User: What is the target, and where does the antibody Fv sit on it?

Target: MIITGGENVYSPEVERVLAEHPDVADVAVIGVPDDRWGESVKAVVQPVDGHSLDPDDLVAYARRRLAGYKVPRSIDVVAEMPRNATGKILKKVLRHPYWPDRAI

Starting Fv: VH: QVQLVQSGAEVKKPGSSVKVSCKASGGSFSSRPYHWVRQAPGQGLEWMGIIFPEVGYTYYNQRFKGRVTITADESTSTAYMELSSLRSEDTAVYYCARSGGRLMSGSAIDVWGQGTLVTVSS VL: DIVMTQTPLSLSVTPGQPASISCRSSQSLLIPLGRNLLHWYLQKPGQSPQLLIYEASNRASGVPDRFSGSGSGTDFTLKISRVEAEDVGVYYCMQGIQMPITFGQGTKLEIK

Computed backbone of the complex, before any changes:
Amino acid sequence: MIITGGENVYSPEVERVLAEHPDVADVAVIGVPDDRWGESVKAVVQPVDGHSLDPDDLVAYARRRLAGYKVPRSIDVVAEMPRNATGKILKKVLRHPYWPDRAI
Amino acid sequence: QVQLVQSGAEVKKPGSSVKVSCKASGGSFSSRPYHWVRQAPGQGLEWMGIIFPEVGYTYYNQRFKGRVTITADESTSTAYMELSSLRSEDTAVYYCARSGGRLMSGSAIDVWGQGTLVTVSS
Amino acid sequence: DIVMTQTPLSLSVTPGQPASISCRSSQSLLIPLGRNLLHWYLQKPGQSPQLLIYEASNRASGVPDRFSGSGSGTDFTLKISRVEAEDVGVYYCMQGIQMPITFGQGTKLEIK
């Protein structure tokens, strides 16, 4: 769950909408730190092989299908998603650069 | 405080393998990623790869793909790097490293091991 | 891969004088909140690298205030206001925004 501007965003809802886009092979939705909103919604997308993916087109696509606060404020296009041995996307790896480490 | 203590220097023949250990103390082992970085004599730093022990994820610099394996043993708080098919140009100091405390950037590396010299010669 | 380019590759500085090192990335390192995932390291002779500056401008714990970092996007600068003998070594910039993690070539700082 992502909390943006005090609103709850359920990442699977946003992922389902974005995964329907014809140029999206896979997607993961994470929260990243945001000065204005506390967190903002980021989508990390892997394009279908041989396709290009315009982040602005994907935002427009999401805007037609989701309430405004659920629309990703940023999109990263990646060639390869980090996965475990069973194929699950590892959101901890995707979030790592944006958040301070907690342990010690 | 986190400390990273690496295994000792090794002399290896071309074609063999080396496995360097990196024992972490003074903090939670599995919650943070561990990097391996090498430095050939007189050269700069070269990133080899990363492991996220909590989730078992590894990513390797493509320059080493096929020859490098990074693993972790949570029970001993130890990360390992194994480099196979050694060549003379693999002679280098090999560092393990990890990100710092909760006030640091997640992408910053701030705790480094002492380094392990691996010499590859016939 | 993101290419990190440092200039100069070598500096010789009179003690007490300032030093400046440039680092350029082939892609933007800027993320939300005006943060830049660019980090500076010093490797003193015979030692492991040590973190000096994280996220372009924040000094790591224990780093003297004569060290400062600036820049955004693709252009970054490390400055030492007054170089001391203990500052000798090789300085590296590093991007942390994407894998593979990449370093600049290094800038060797020596005392005249």

Model: The target is a fatty-acyl-CoA synthase from the Terrabacteria group, possibly just one domain of it. The site centres on a helical stretch near its C-terminus and includes the tail beyond, nearby loops and part of a strand. All structures and outcomes here are model predictions, untested by experiment.

Binder residues carry H: or L: for the heavy or light chain, and target residues have no prefix. Numbering runs sequentially along each chain.

User: Does valine in place of H:Tyr57, together with tyrosine in place of H:Met104, weaken the interaction?

Model: Yes, it is predicted to weaken greatly. In CDR-H2, H:Tyr57 lies against Pro82, Leu90 and Val93, while H:Met104 in CDR-H3 only grazes Pro100. The candidate cannot be placed reliably on the target. Valine may be too short to cover that hydrophobic patch, though either substitution could be responsible. The starting design remains the parent, the best so far and the basis for the next candidate.

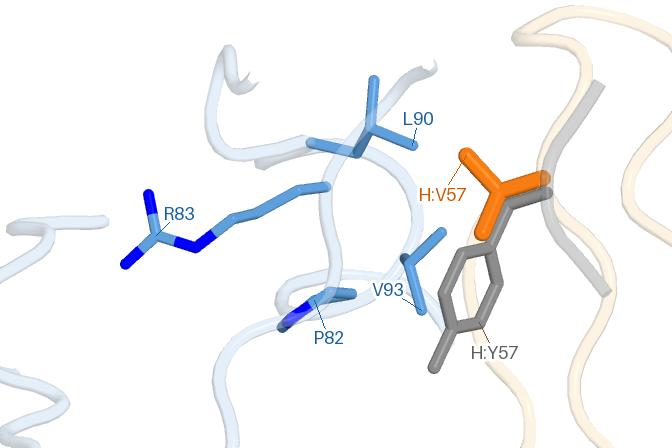
Valine in place of H:Tyr57, laid onto the parent's pose, with the old side chain gray, the new one orange and target residues Pro82, Arg83, Leu90 and Val93 blue. Each close-up shows one of several predicted models, with close polar atoms joined by dashes; the text follows the consensus of the predictions, so the two can differ.

User: Is binding enhanced by histidine in place of H:Gly100 plus serine in place of H:Gly106?

Model: Yes, enhanced, according to the prediction. Both sit in CDR-H3. H:His100, like the glycine, only brushes Asp101. H:Ser106 keeps the backbone hydrogen bond to His96, adds hydrogen bonds to the backbones of His96 and Trp99, and rests against His96 and Asp101. Nearby, H:Arg32 gains a hydrogen bond to Arg102, and H:Gly101 bonds to Asp101 and Ala103, while H:Ser107 leaves Pro97. The serine hydroxyl plausibly helps, but its effect is not isolated. Both substitutions enter the parent.

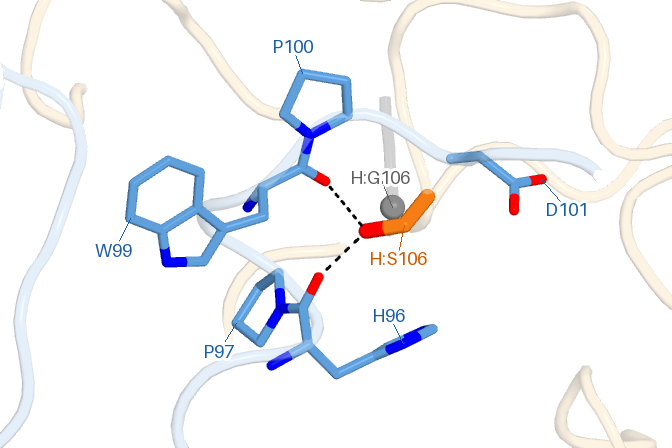
Serine in place of H:Gly106, with His96, Pro97, Trp99, Pro100 and Asp101.

User: With phenylalanine in place of H:Glu54 and serine in place of H:Gly101, is binding tightened or loosened?

Model: Loosened, by the look of the model. H:Phe54 in CDR-H2 still leans on Lys92 but, being uncharged, cannot keep glutamate's salt bridge. H:Ser101 in CDR-H3 loses the glycine's backbone hydrogen bonds to Asp101 and Ala103. This pair does not separate the two effects, and the parent stays.

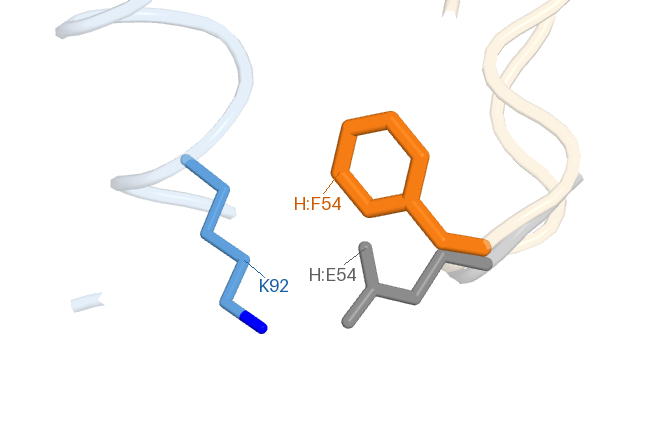
Phenylalanine in place of H:Glu54, beside Lys92.

User: Does the candidate with threonine in place of H:Ser31 hold on more tightly?

Model: Seemingly not; its predicted grip stays similar. This CDR-H1 serine skims Lys92 and Ile104, and threonine skims only Ile104, so the added methyl group appears to find little to do. It is not carried forward.

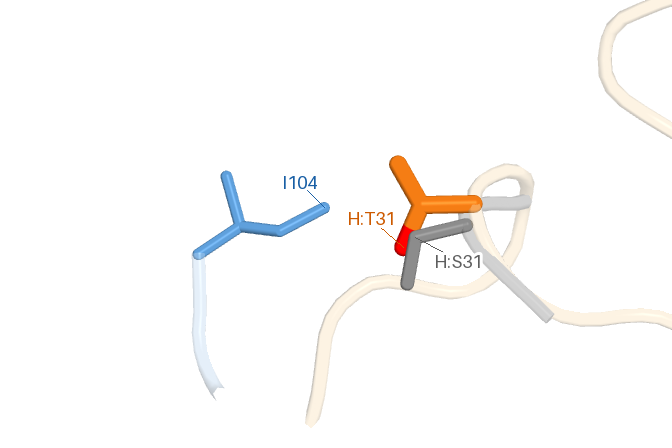
Threonine in place of H:Ser31, near Ile104.

User: How's binding affected by valine in place of H:Ser106?

Model: Negatively, in the prediction. Valine still sits against His96 and Asp101, but the hydrogen bonds to His96 and Trp99 disappear. This stretch of target backbone seems to suit a small polar partner better than a branched hydrocarbon. Serine stays.

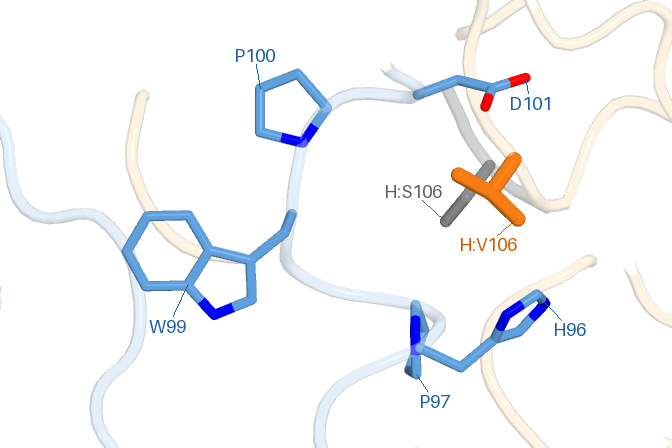
Valine in place of H:Ser106, with His96, Trp99 and Asp101.

User: If valine in place of H:Phe52 were adopted, would it be worth keeping?

Model: No, predicted binding declines sharply. The CDR-H2 phenylalanine covers Val93 and His96 on the helix, and with valine no dependable bound arrangement emerges. Both are hydrophobic, so the ring's reach and flat face probably matter.

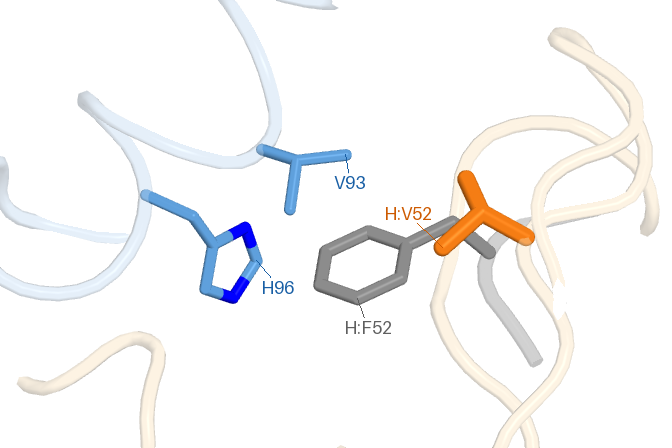
Valine in place of H:Phe52, with Val93 and His96.

User: Do arginine in place of H:Leu103 and histidine in place of H:Ser106 weaken the interaction?

Model: Yes, they weaken the modelled interaction. H:Arg103 in CDR-H3 hardly meets Asp101, just like the leucine. H:His106 touches and hydrogen-bonds to His96 but lacks serine's bonds to the target backbone and its contact with Asp101. H:Gly101 also loses its bonds to Asp101 and Ala103. Histidine may be too bulky here, though arginine could contribute. Neither is kept.

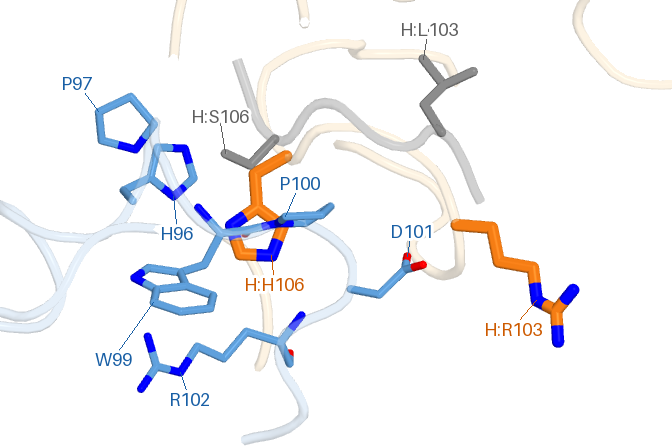
Histidine in place of H:Ser106 and arginine in place of H:Leu103, with His96, Trp99, Asp101 and Arg102.

User: Is binding enhanced by glutamate in place of H:Gly101?

Model: Yes, it is computed to be enhanced. The contacts do not explain why. Glutamate finds no lasting partner on the target and gives up glycine's bonds to Asp101 and Ala103. H:Arg32 also loses its packing and salt bridge with Asp101 and its bond to Arg102, while L:Arg35 gains contact with Pro100. H:Glu101 joins the parent.

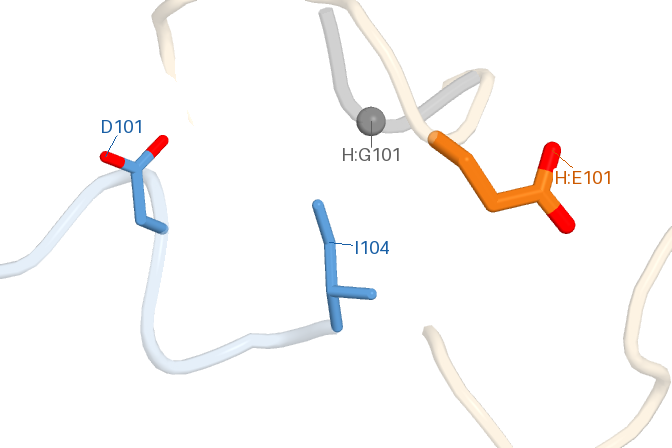
Glutamate in place of H:Gly101, with Asp101 and Ile104.

User: With leucine in place of L:Gly96, is binding tightened or loosened?

Model: Loosened, going by the prediction. Either residue at this CDR-L3 position only grazes Pro97. Elsewhere, H:Arg32 regains contact with Asp101 and H:Ser106 bonds to the Trp99 backbone, while L:Arg35 leaves Pro100. Leucine's bulk might disturb neighbouring loops, but the contacts give no clear cause. Glycine stays.

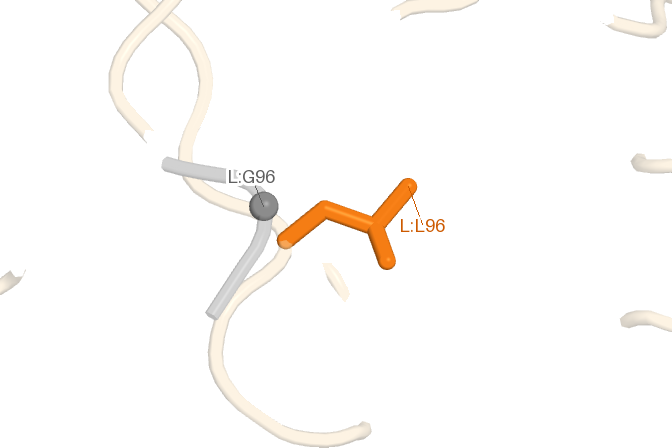
Leucine in place of L:Gly96, with no target residue close enough to draw.

User: Does the candidate with tryptophan in place of L:Ile31 hold on more tightly?

Model: Seemingly not; its modelled grip loosens drastically. The CDR-L1 isoleucine nestles against Tyr98, whereas the tryptophan candidate has no trustworthy placement. The space beside Tyr98 may be too tight for a double ring, and isoleucine is retained.

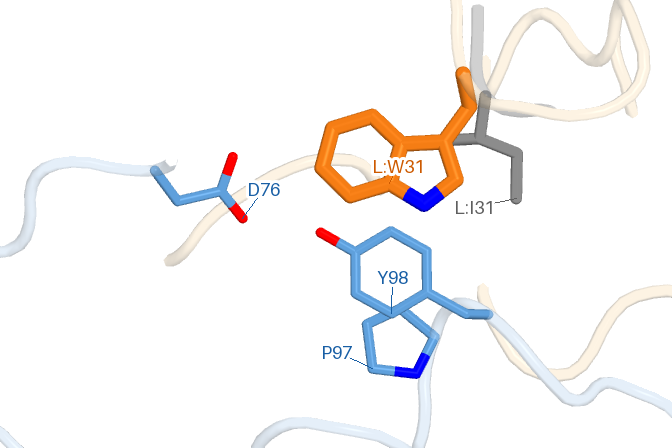
Tryptophan in place of L:Ile31, with Asp76, Pro97 and Tyr98.

User: How's binding affected by tyrosine in place of L:Leu33?

Model: Very negatively, the model predicts. Tyrosine keeps this CDR-L1 leucine's contacts with target Pro33, Asp34 and Asp35 and adds a hydrogen bond to the Asp34 backbone. H:Arg32 also recovers its packing and salt bridge with Asp101. However, L:Pro32 comes off Tyr98 and L:Arg35 off Pro100. The ring may shift CDR-L1 at a cost the new bonds cannot repay, and leucine stays.

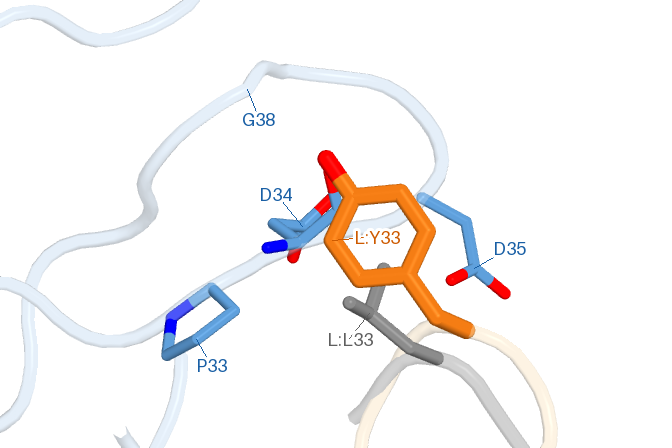
Tyrosine in place of L:Leu33, with target Pro33, Asp34, Asp35 and Gly38.

User: Would tyrosine in place of H:Glu54 be worth keeping?

Model: No, computed binding declines steeply. Like phenylalanine earlier, tyrosine lies against Lys92 without the salt bridge. This time the substitution stands alone, which strengthens the inference that the lysine needs a negatively charged partner.

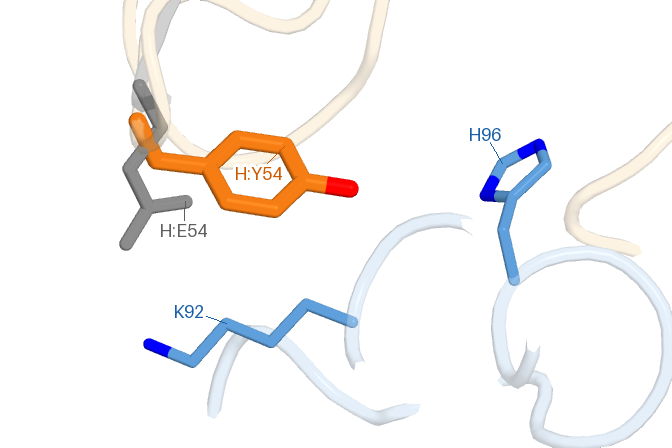
Tyrosine in place of H:Glu54, with Lys92 and His96.

User: Does isoleucine in place of L:Leu33 weaken the interaction?

Model: Yes, it is expected to weaken it. Isoleucine still meets target Pro33, Asp34 and Asp35 and adds a hydrogen bond between its backbone and that of Pro33, but L:Pro32 trades Tyr98 for Asp34. Both replacements for this leucine cost that Tyr98 contact, suggesting that leucine's shape helps seat the loop. The parent is unchanged.

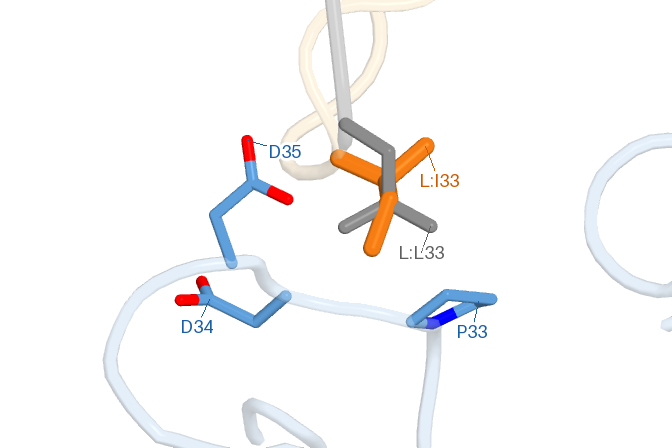
Isoleucine in place of L:Leu33, with target Pro33, Asp34 and Asp35.

User: Is binding enhanced by threonine in place of H:Ser107?

Model: Yes, predicted binding is enhanced. In the parent, this CDR-H3 serine has no consistent contact with the target, whereas threonine settles against Pro97. Its extra methyl group probably reaches the nonpolar proline ring. This candidate becomes the parent.

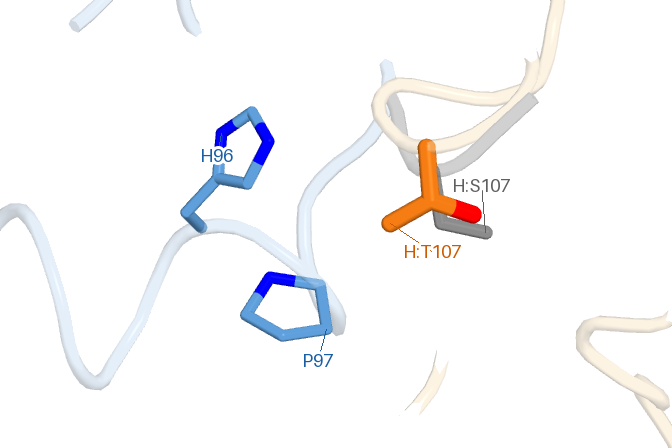
Threonine in place of H:Ser107, with His96 and Pro97.

User: With isoleucine in place of H:Ser30, is binding tightened or loosened?

Model: Seemingly neither, as modelled. The CDR-H1 serine just brushes Ile104, and isoleucine makes no lasting contact. The larger side chain apparently finds nothing to cover at this edge of the site, and it is not adopted.

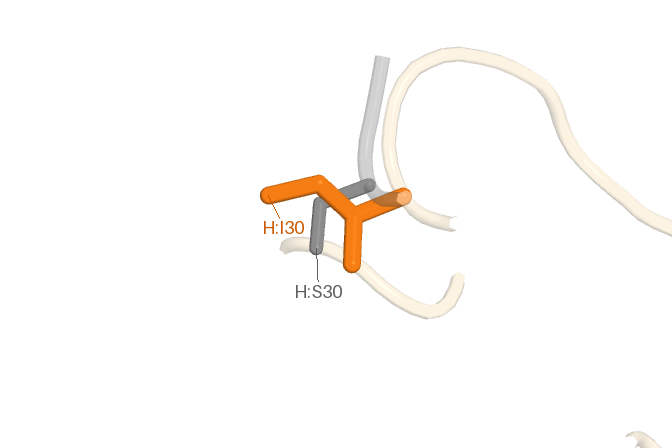
Isoleucine in place of H:Ser30, with no target residue near enough to show.

User: Does the candidate with leucine in place of L:Ile97 hold on more tightly?

Model: Seemingly not; its computed grip is much the same. The CDR-L3 isoleucine skims Pro97, and leucine skims Pro97 and Tyr98. Swapping similar side chains probably matters little at such light contact. The parent stays.

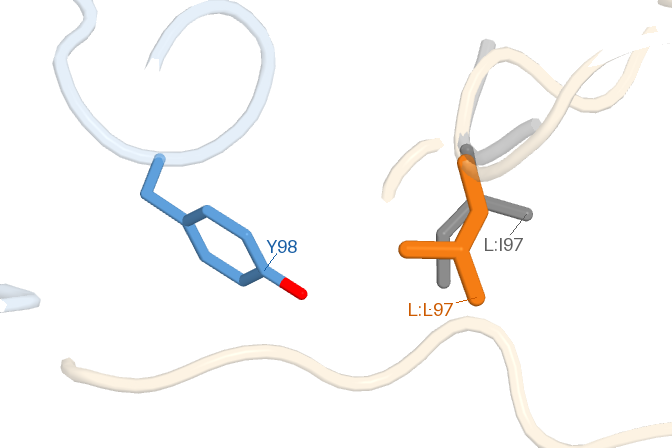
Leucine in place of L:Ile97, near Tyr98.

User: Which design is best overall?

Model: The one with histidine in place of H:Gly100, glutamate in place of H:Gly101, serine in place of H:Gly106 and threonine in place of H:Ser107, all in CDR-H3. It is predicted to bind far better than the start, with moderate confidence in the modelled interface.

Final Fv: VH: QVQLVQSGAEVKKPGSSVKVSCKASGGSFSSRPYHWVRQAPGQGLEWMGIIFPEVGYTYYNQRFKGRVTITADESTSTAYMELSSLRSEDTAVYYCARSHERLMSSTAIDVWGQGTLVTVSS VL: DIVMTQTPLSLSVTPGQPASISCRSSQSLLIPLGRNLLHWYLQKPGQSPQLLIYEASNRASGVPDRFSGSGSGTDFTLKISRVEAEDVGVYYCMQGIQMPITFGQGTKLEIK

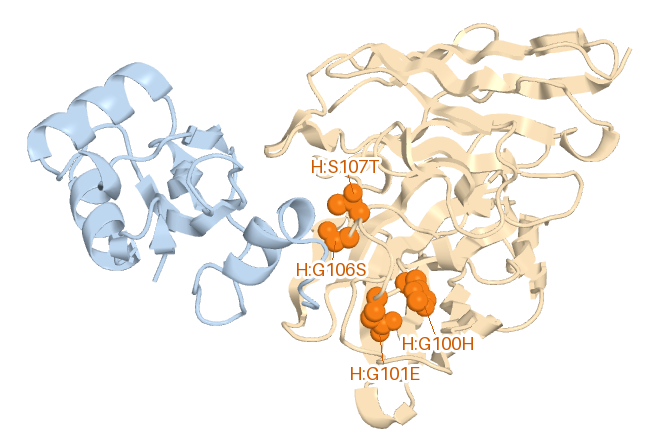
The whole final complex, with the target pale blue, the binder pale orange and side chains that differ from the start as orange spheres.

User: What does this target want from a binder?

Model: In CDR-H2, the predictions favor an aromatic ring at H:52 over Val93 and His96, and an acidic side chain at H:54 facing Lys92. Tyrosine at H:57 over Pro82, Leu90 and Val93 also looks worth preserving, though it is only replaced as part of a pair.

In CDR-H3, they favor small hydroxyl-bearing residues: serine at H:106 to bond with the His96 backbone, and threonine at H:107 against Pro97. Glutamate at H:101 is favored for unclear reasons, and the separate worth of H:His100 is unknown. In CDR-L1, they favor medium-sized aliphatic side chains: isoleucine at L:31 beside Tyr98, and specifically leucine at L:33 along target Pro33 to Asp35.

The predictions argue against shrinking H:Phe52, trading the charge of H:Glu54 for a ring, enlarging H:Ser106 or L:Gly96, and putting large aromatics at L:31 or L:33. The substitutions at the lightly touching positions H:30, H:31 and L:97 offer little either way.